Fitting a minibinder to an HD/PDEase domain

How can a small protein cover a surface where aromatic rings and prolines lie among charged side chains? The rings and prolines offer nonpolar contact, but covering their charged neighbours costs those groups their water. The HD/PDEase domain-containing protein from Candidatus Lloydbacteria poses this problem to an 89-residue minibinder. All structures and binding outcomes here are a model's predictions, and none is measured in an assay.

Target sequence: MPFESEVHVLAKVDRVIASRSPKRDLFRHIRRFLDQHDEEYREIEEAYRVSRRACKNRRREDGTAAFGHGRSVALIQVACMGIKDPDQIKAALLHDVVEDIRGWSHERVERQFGPKVVYYTRWVSKDPRTHFRSKEERDRVYQSRFRRAPKAVLVVKLPDVLHNLRTLFACDRKKQERIVLVARRVYLPLAERHGILVNEIEAAIRRVEKGWSPRRVAEDRAGASIR

Starting binder: SLEDFTPTQLFYAIMQLQASPKPPPSAYVRALMAAVERKLPPDIAEELRPILNFYLADAEAYESGGGGGHAHHDDDDDDDHDHDDDDDD

Predicted starting complex, target first:
């Protein structure tokens, strides 16, 4: 669908992100392929509970709860990408916990959720800032990590990139420009290589860039950045 | 020894291969490959195998070329992890 409008391409993703019952929607999708009494289903519920509890006091720049990001990434996986791997879903729910939350480590994720979950969460988490001379070095090292990442890792990372782009309107212009540059240089080429969320990521980038045009403020402000 | 690494430590070691502008010794990559096959779930080991084979071949090519500037297509700028960066804290 190479010439579809941003609105059409993003319609399903935006409905998922705007869900009024996101826990119910997430687990309804999961029940299509896992029985609610299966151990793997219960492990996803545990990952959900752990992430919600760990993130309960954190907010995103748009003022929403930080936990909602991980849940939205898992929703994009199951609702928009058809993902059925329980370890990838648990990793999406947990992917910011080690990076952002005091008291969590990759070793703790491994002990509680196993080596398959920590495989993903370790790959998609930045190393501590103190390991690097600068923020730019930290980010460069992190971004280079995906150059040869397996497709399975990108199934966790690329919906994260997409959700961040779709919520980027809440950030200042400098951050928007920085994130869009990285998405165009690093993540969109990876998406293209593996056939993962290509049209959605490109449309999300273009929507952010469209908001940079001050001459259409009234039309853009009327909901182009949210709806 | 790599034989004593946890899965988390093995994943860190693999990610360091991807971040490093210079290949490690091929013997190190072989040891890492053996540890991955022994210690990780089979499906994860299968995903990592092509990546590790690429880095083994890269390390062997570097050793055959005599080292220094060979095979590092990003040697022409300061993207080595220990290169200076003006954003130092």
């Amino acid at each position: 669908m190479p010439f579809e409008s941003e609105v059409h391409v993003l319609a399903k993703v935006d409905r998922v992100i705007a869900s009024r019952s996101p826990k119910r929607d997430l687990f309804r999708h999961i029940r299509r392929f896992l029985d609610q009494h299966d151990e793997e289903y219960r492990e996803i519920e545990e990952a959900y509970r752990v992430s919600r509890r760990a993130c309960k006091n954190r907010r995103r720049e748009d003022g929403t709860a930080a936990f909602g990001h991980g849940r939205s990434v898992a929703l994009i996986q199951v609702a928009c990408m058809g993902i059925k791997d329980p370890d990838q879903i648990k990793a999406a729910l947990l992917h910011d916990v080690v990076e952002d939350i005091r008291g969590w480590s990759h070793e703790r994720v491994e002990r509680q959720f196993g080596p398959k979950v920590v495989y993903y969460t370790r790959w998609v988490s930045k190393d501590p800032r103190t390991h690097f001379r600068s923020k730019e070095e930290r980010d460069r090292v992190y971004q280079s990590r995906f150059r040869r990442a397996p497709k399975a890792v990108l199934v966790v990372k690329l919906p994260d990139v997409l959700h961040n782009l779709r919520t980027l309107f809440a950030c200042d212009r400098k951050k928007q420009e920085r994130i869009v540059l990285v998405a165009r240089r690093v993540y969109l080429p990876l998406a293209e290589r593996h056939g993962i969320l290509v049209n959605e990521i490109e449309a999300a980038i273009r929507r952010v860039e469209k908001g940079w045009s001050p001459r259409r403020v009234a039309e853009d402000r009327a909901g182009a950045s949210i709806r | 020894s790599l034989e004593d690494f946890t899965p988390t430590q093995l994943f860190y070691a693999i990610m360091q291969l991807q971040a490093s502008p210079k290949p490690p010794p091929s013997a190190y990559v072989r040891a890492l490959m053996a540890a991955v096959e022994r210690k990780l779930p089979p499906d994860i080991a299968e995903e990592l195998r092509p990546i590790l084979n690429f880095y083994l071949a890269d390390a062997e090519a570097y050793e055959s070329g005599g080292g220094g500037g060979h095979a590092h297509h990003d040697d022409d700028d300061d993207d080595d992890h220990d290169h200076d960066d003006d954003d130092d804290d």

The binder's first helix lies against target residues including Tyr119, Arg122 and Trp123. Its third helix meets the target's Lys116, Tyr119 and Trp123, along with Arg148 and Pro150 in a loop. The binder ends in a tail rich in aspartate and histidine. Each round makes a substitution in the working design, the best binder so far, and is judged against it.

Q: What does Glu47Leu do in the binder's third helix?

A: Predicted binding is far weaker, and Glu47 stays. The glutamate hydrogen-bonds to the target's Tyr119 and touches Pro150. Leucine cannot form that bond, but the model finds no reliable placement for this variant, so there are no new contacts from which to work out a cause.

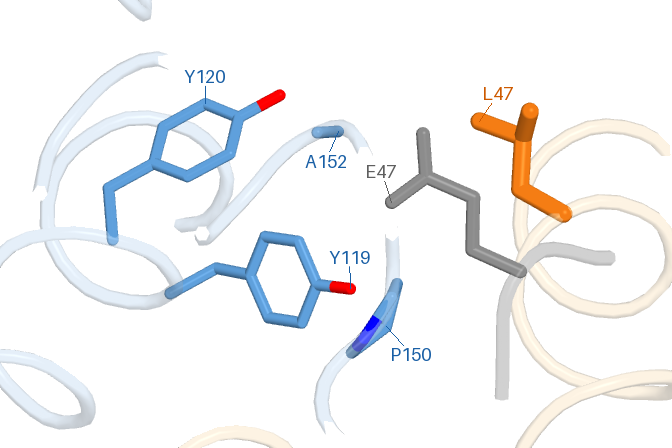
Glu47Leu laid onto the earlier pose near the target's Tyr119, Tyr120, Pro150 and Ala152, with the old side chain gray, the new one orange and target residues blue. Here and below, any dashes link polar atoms that lie close in one sampled model; a bond that most other predictions lack is treated as absent in the text.

Q: How does Asp86Phe fare in the tail?

A: Predicted affinity is essentially unchanged, so it is not kept. Neither the aspartate nor the phenylalanine holds a lasting contact with the target, which probably leaves the ring nothing to bury itself against.

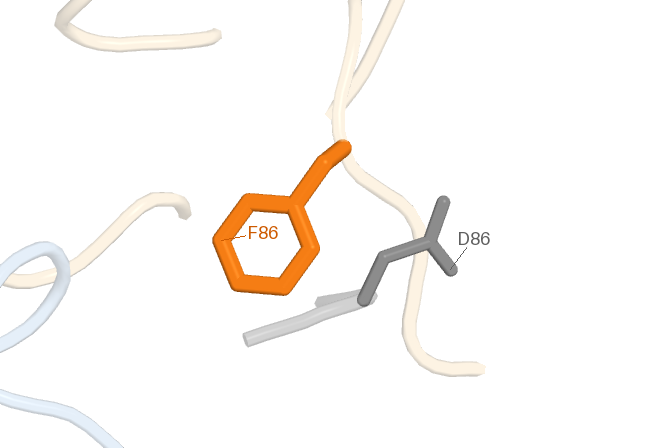
Asp86Phe, with the old binder laid onto the new pose and no target residue near enough to draw.

Q: What follows from Ile51Val in the third helix?

A: It is predicted to improve binding, and Val51 enters the working design. Both side chains rest against the target's Pro150, but the binder shifts its position. Valine is one carbon smaller and may let the helix settle more comfortably against the target's loop, though the contacts alone do not explain the gain.

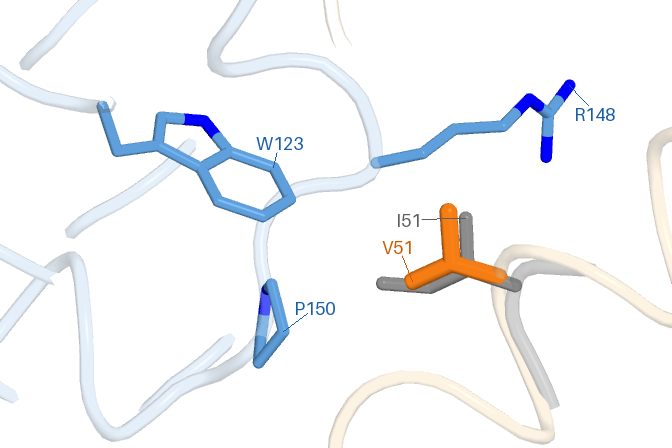
Ile51Val with the target's Trp123, Arg148 and Pro150.

Q: What is the effect of Phe11Asn in the first helix?

A: The variant is predicted to bind far worse and is dropped. Phenylalanine lies against the target's Val118, Tyr119 and Arg122. Asparagine retains only Tyr119 from that group and hydrogen-bonds to Trp123.

The binder also moves. Its Tyr12 and Gln18 gain contacts with the target's Asp127 and Trp123, respectively, while its Pro7 leaves Glu110 and Pro115 and its Thr8 leaves His106. The large ring likely anchors this end of the helix in a way that a small amide cannot.

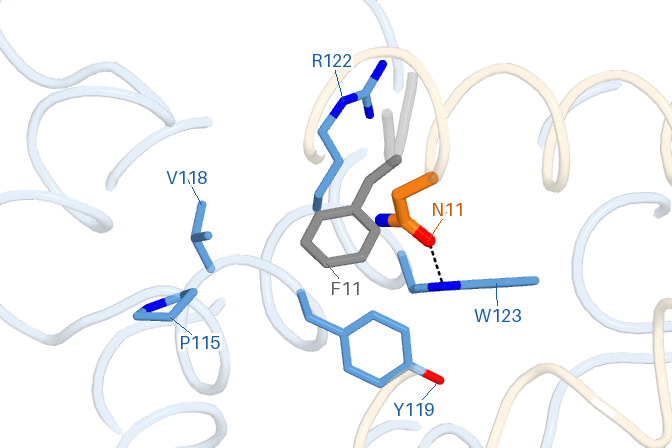
Phe11Asn with the target's Pro115, Val118, Tyr119, Arg122 and Trp123.

Q: And Phe54Tyr, in the third helix?

A: Predicted binding is about level, and Phe54 remains. Either ring lies against the target's Arg148, and tyrosine adds a hydrogen bond to it as the pose shifts. That bond may merely replace ones that both groups could make with water.

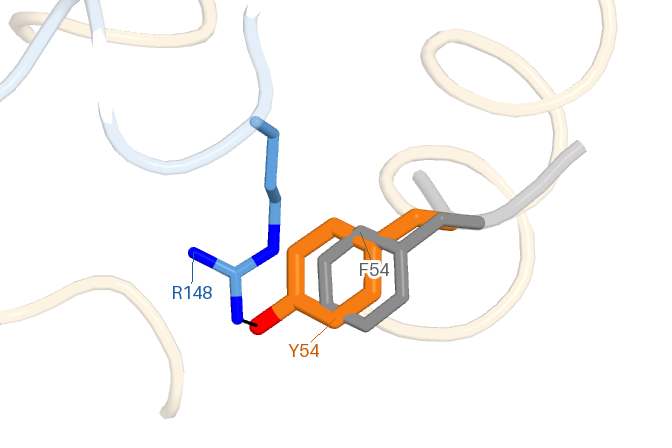
Phe54Tyr with the target's Arg148.

Q: How does Met15Phe in the first helix compare?

A: It is predicted to impair binding and is set aside. Methionine touches the target's Trp123 and Arg145. Phenylalanine keeps both and reaches Arg122 in an altered pose. A rigid ring may fit this particular arrangement less easily than a flexible chain, but the contacts show no clear cause.

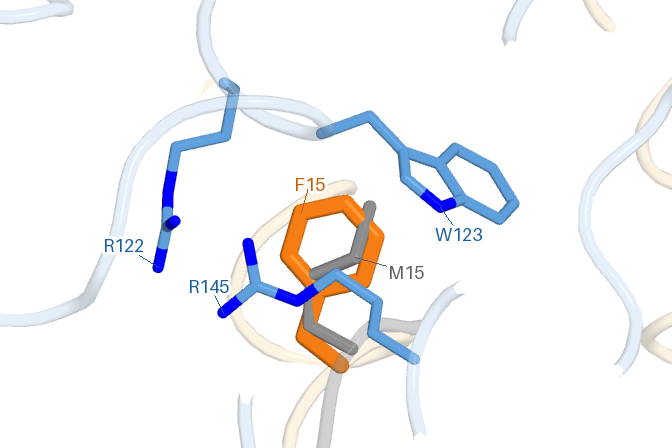
Met15Phe with the target's Arg122, Trp123 and Arg145.

Q: What happens with Glu47Ala?

A: Predicted affinity stays about the same, and Glu47 is retained. Alanine keeps the contact with the target's Pro150 but gives up the hydrogen bond to Tyr119, and the pose shifts. Glutamate's bond therefore seems to bring little net benefit, perhaps because it is offset by the cost of partly burying a charge.

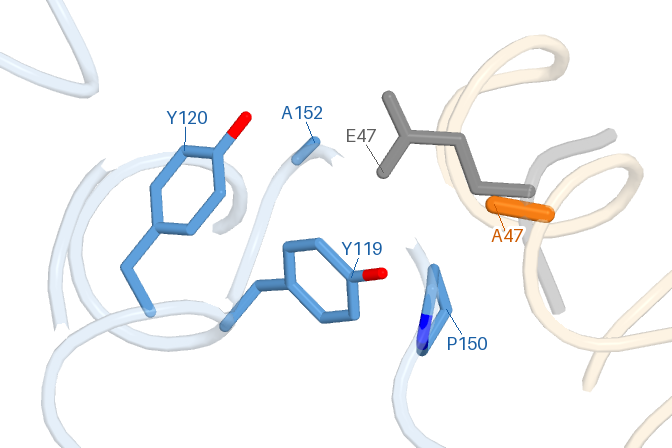
Glu47Ala with the target's Tyr119, Tyr120, Pro150 and Ala152.

Q: What does Val51Thr change?

A: It makes no real difference to predicted binding, so Val51 stays. In a shifted pose, threonine trades valine's contact with the target's Pro150 for contact with Arg148 and a hydrogen bond to that residue's backbone. Valine and threonine are similar in shape and both smaller than isoleucine, suggesting that size matters more here than polarity.

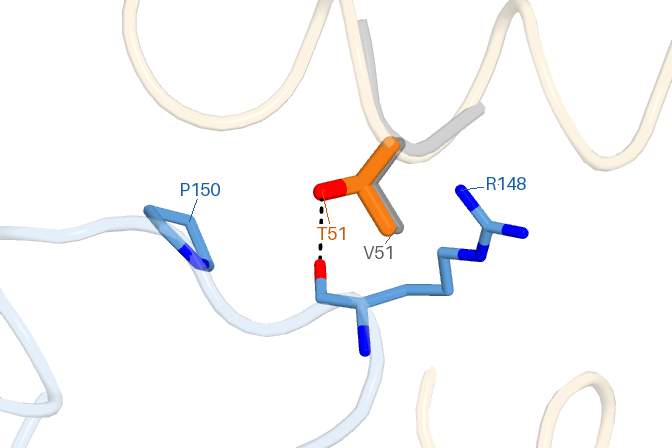
Val51Thr with the target's Arg148 and Pro150.

Q: How does Glu47Leu fare now that the binder carries Val51?

A: In predicted binding it scores far below the working design and is discarded. Leucine touches the target's Tyr119, Pro150 and Ala152 without glutamate's hydrogen bond, and the binder's neighbouring Leu48 loses contact with Trp123. Alanine also lacks the bond and is tolerated, so the likelier problem is leucine's branched, nonpolar bulk in this space.

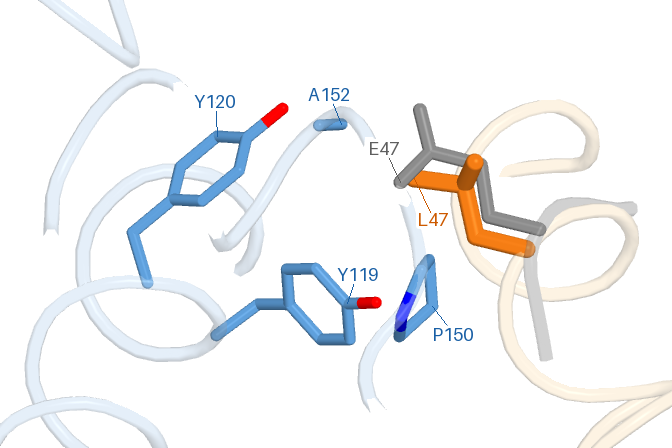
Glu47Leu with the target's Tyr119, Tyr120, Pro150 and Ala152.

Q: What about Glu47Gln?

A: Predicted binding is stronger, and Gln47 joins Val51 in the working design. Glutamine preserves the hydrogen bond to the target's Tyr119 and the contact with Pro150, and it also lies against Tyr119 as the pose adjusts. It has glutamate's reach without the charge. Since alanine brings no gain, the benefit plausibly comes from being neutral while still able to hydrogen-bond.

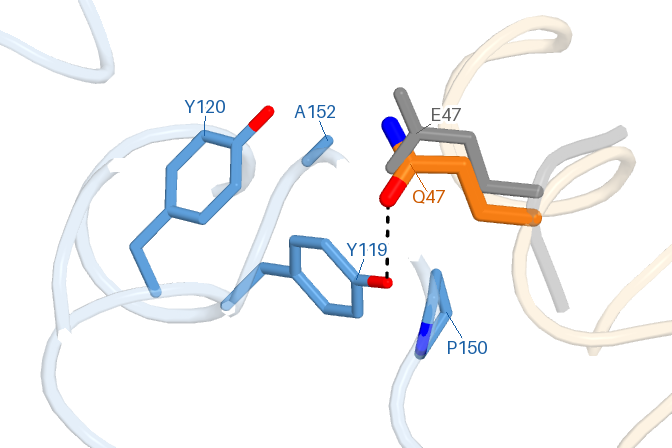
Glu47Gln with the target's Tyr119, Tyr120, Pro150 and Ala152.

Q: What comes of Asp87Leu in the tail?

A: The variant is predicted to bind about as well, and it is not adopted. Aspartate has no persistent partner, whereas leucine reaches the target's Ile179 and Tyr187 in a changed pose. These neighbours suit a nonpolar side chain, but pinning down a flexible tail may cost as much as the contact returns.

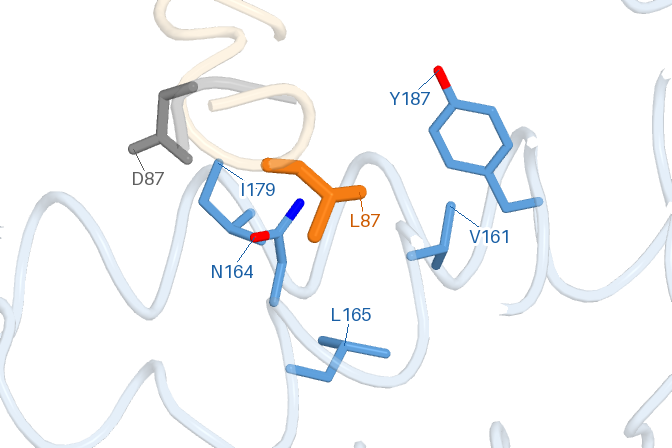
Asp87Leu, with the old binder laid onto the new pose, near the target's Val161, Asn164, Leu165, Ile179 and Tyr187.

Q: How does Asp85Glu, also in the tail, turn out?

A: Predicted affinity hardly moves, and Asp85 stays. The side chain grows by one carbon and keeps its charge. The pose shifts, but neither residue settles on a target partner.

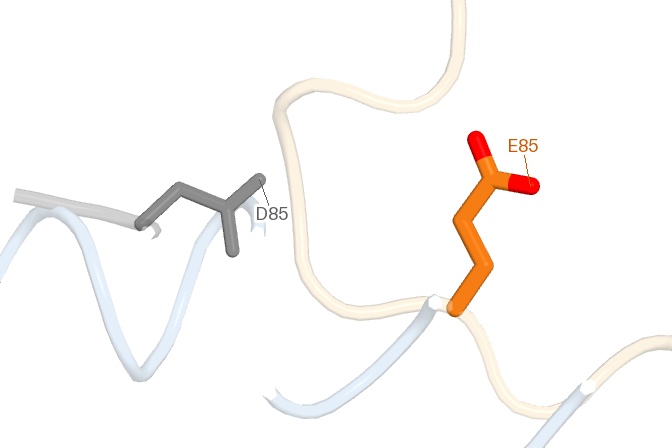
Asp85Glu, with the old binder laid onto the new pose and no target residue near enough to draw.

Q: What does Met15Phe do with Gln47 and Val51 both in place?

A: This time predicted binding is about unchanged, and Met15 is kept. Both side chains touch the target's Arg122, Trp123 and Arg145, while the pose shifts and the binder's Leu48 loses Trp123. The ring's earlier penalty seems to depend on the surrounding design, though it helps in neither setting.

Glu47Leu breaks the same Leu48 contact with a far worse predicted result, so that loss alone is unlikely to explain the leucine's effect.

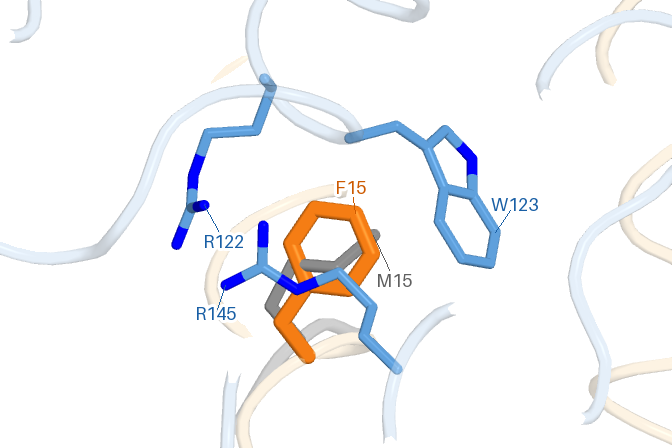
Met15Phe with the target's Arg122, Trp123 and Arg145.

Q: What is the result of Tyr12Asp in the first helix?

A: Predicted affinity is higher, and Asp12 is carried forward. Tyrosine simply rests against the target's Arg122, while aspartate forms a salt bridge with it. That attraction plausibly outweighs the repulsion from the target's nearby Glu107. The pose also shifts and the binder's Asp86 gains a salt bridge to the target's Lys175, so the benefit may not be entirely local.

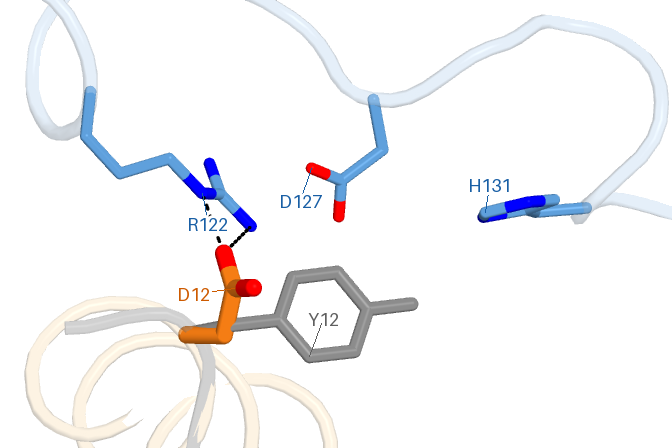
Tyr12Asp with the target's Arg122, Asp127 and His131.

Q: Where does Asp86Glu leave the design?

A: Predicted binding is much the same, so Asp86 remains. Aspartate pairs with the target's Lys175 but also sits near the like charge of Glu61. Glutamate holds neither contact in the shifted pose. Either the attraction and repulsion roughly cancel, or this part of the tail contributes little.

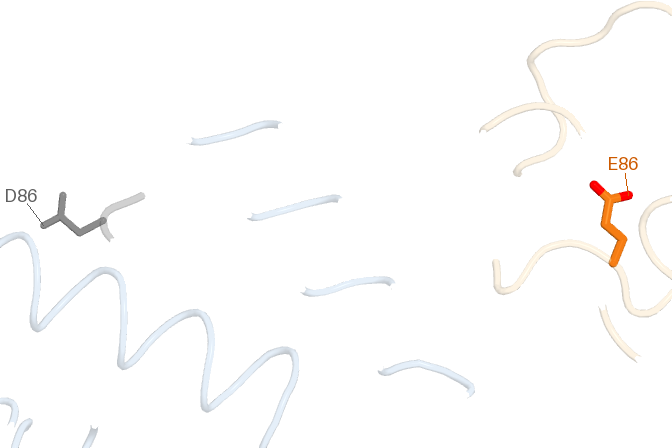
Asp86Glu, with the old binder laid onto the new pose and no target residue near enough to draw.

Q: What does Asp82Glu do further up the tail?

A: It leaves predicted affinity about where it is and is not kept. Aspartate touches the target's Arg178, while glutamate makes no regular contact. The original contact appears to be dispensable.

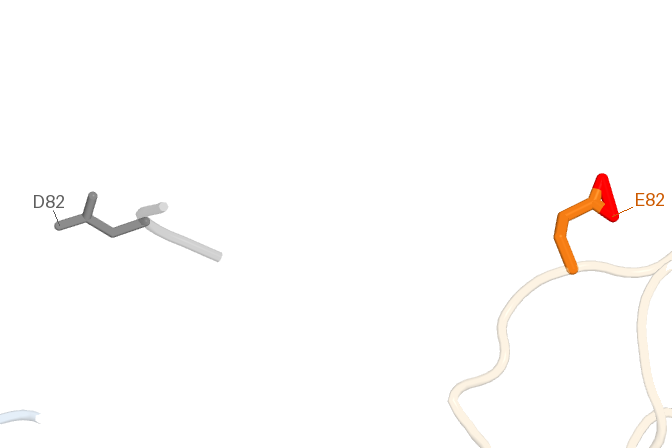
Asp82Glu, with the old binder laid onto the new pose and no target residue near enough to draw.

Q: And the neighbouring substitution, His83Ala?

A: There is no appreciable change in predicted binding, and His83 stays. Histidine touches the target's Glu136, and the much shorter alanine has no consistent partner. This side chain, too, seems to add little.

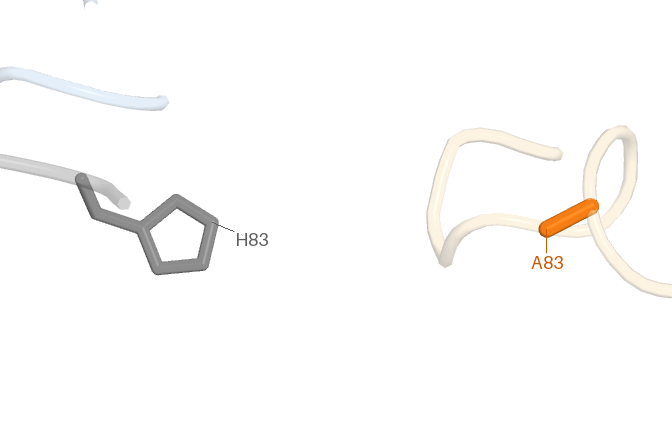
His83Ala, with the old binder laid onto the new pose and no target residue near enough to draw.

The best design overall carries Tyr12Asp+Glu47Gln+Ile51Val. It is predicted to bind far better than the starting design, and its interface is modelled with confidence.

Final binder: SLEDFTPTQLFDAIMQLQASPKPPPSAYVRALMAAVERKLPPDIAEQLRPVLNFYLADAEAYESGGGGGHAHHDDDDDDDHDHDDDDDD

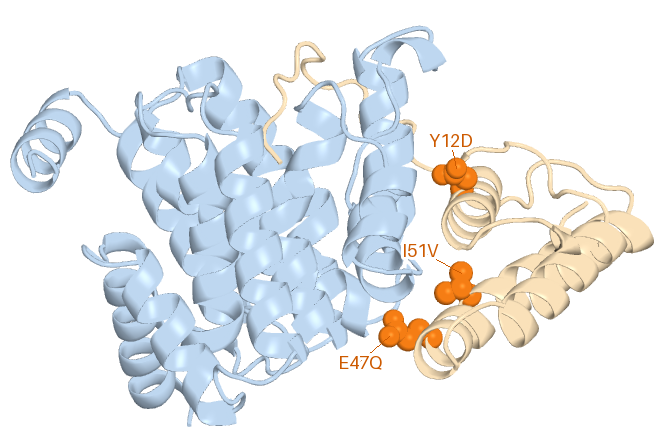
The whole final complex, with the target pale blue, the binder pale orange and the side chains that differ from the start as orange spheres.

The predictions favor a binder that grips this target through its first and third helices. In the first, they favor a large ring at position 11 against the target's Val118, Tyr119 and Arg122, and an aspartate at 12 paired with Arg122. Methionine serves at 15, beside the target's Trp123 and Arg145.

In the third helix, they favor a neutral hydrogen-bonding side chain at 47, where the final glutamine bonds to the target's Tyr119 and Tyr120. Position 51, beside the target's loop, suits a compact valine or threonine, and either phenylalanine or tyrosine serves at 54. The binder's Pro7, Thr8, Gln18, Pro41, Ile44 and Leu48 also line the interface, and its Asp43 pairs with the target's Lys116, but their importance is untested.

The predictions argue most strongly against leucine at 47 and against replacing the ring at 11 with asparagine, and they give no reason to put phenylalanine at 15. The tail reaches the target in the final model, yet none of the substitutions tried there changes predicted binding appreciably. The predicted gains come from matching size and charge to the target along the two helices.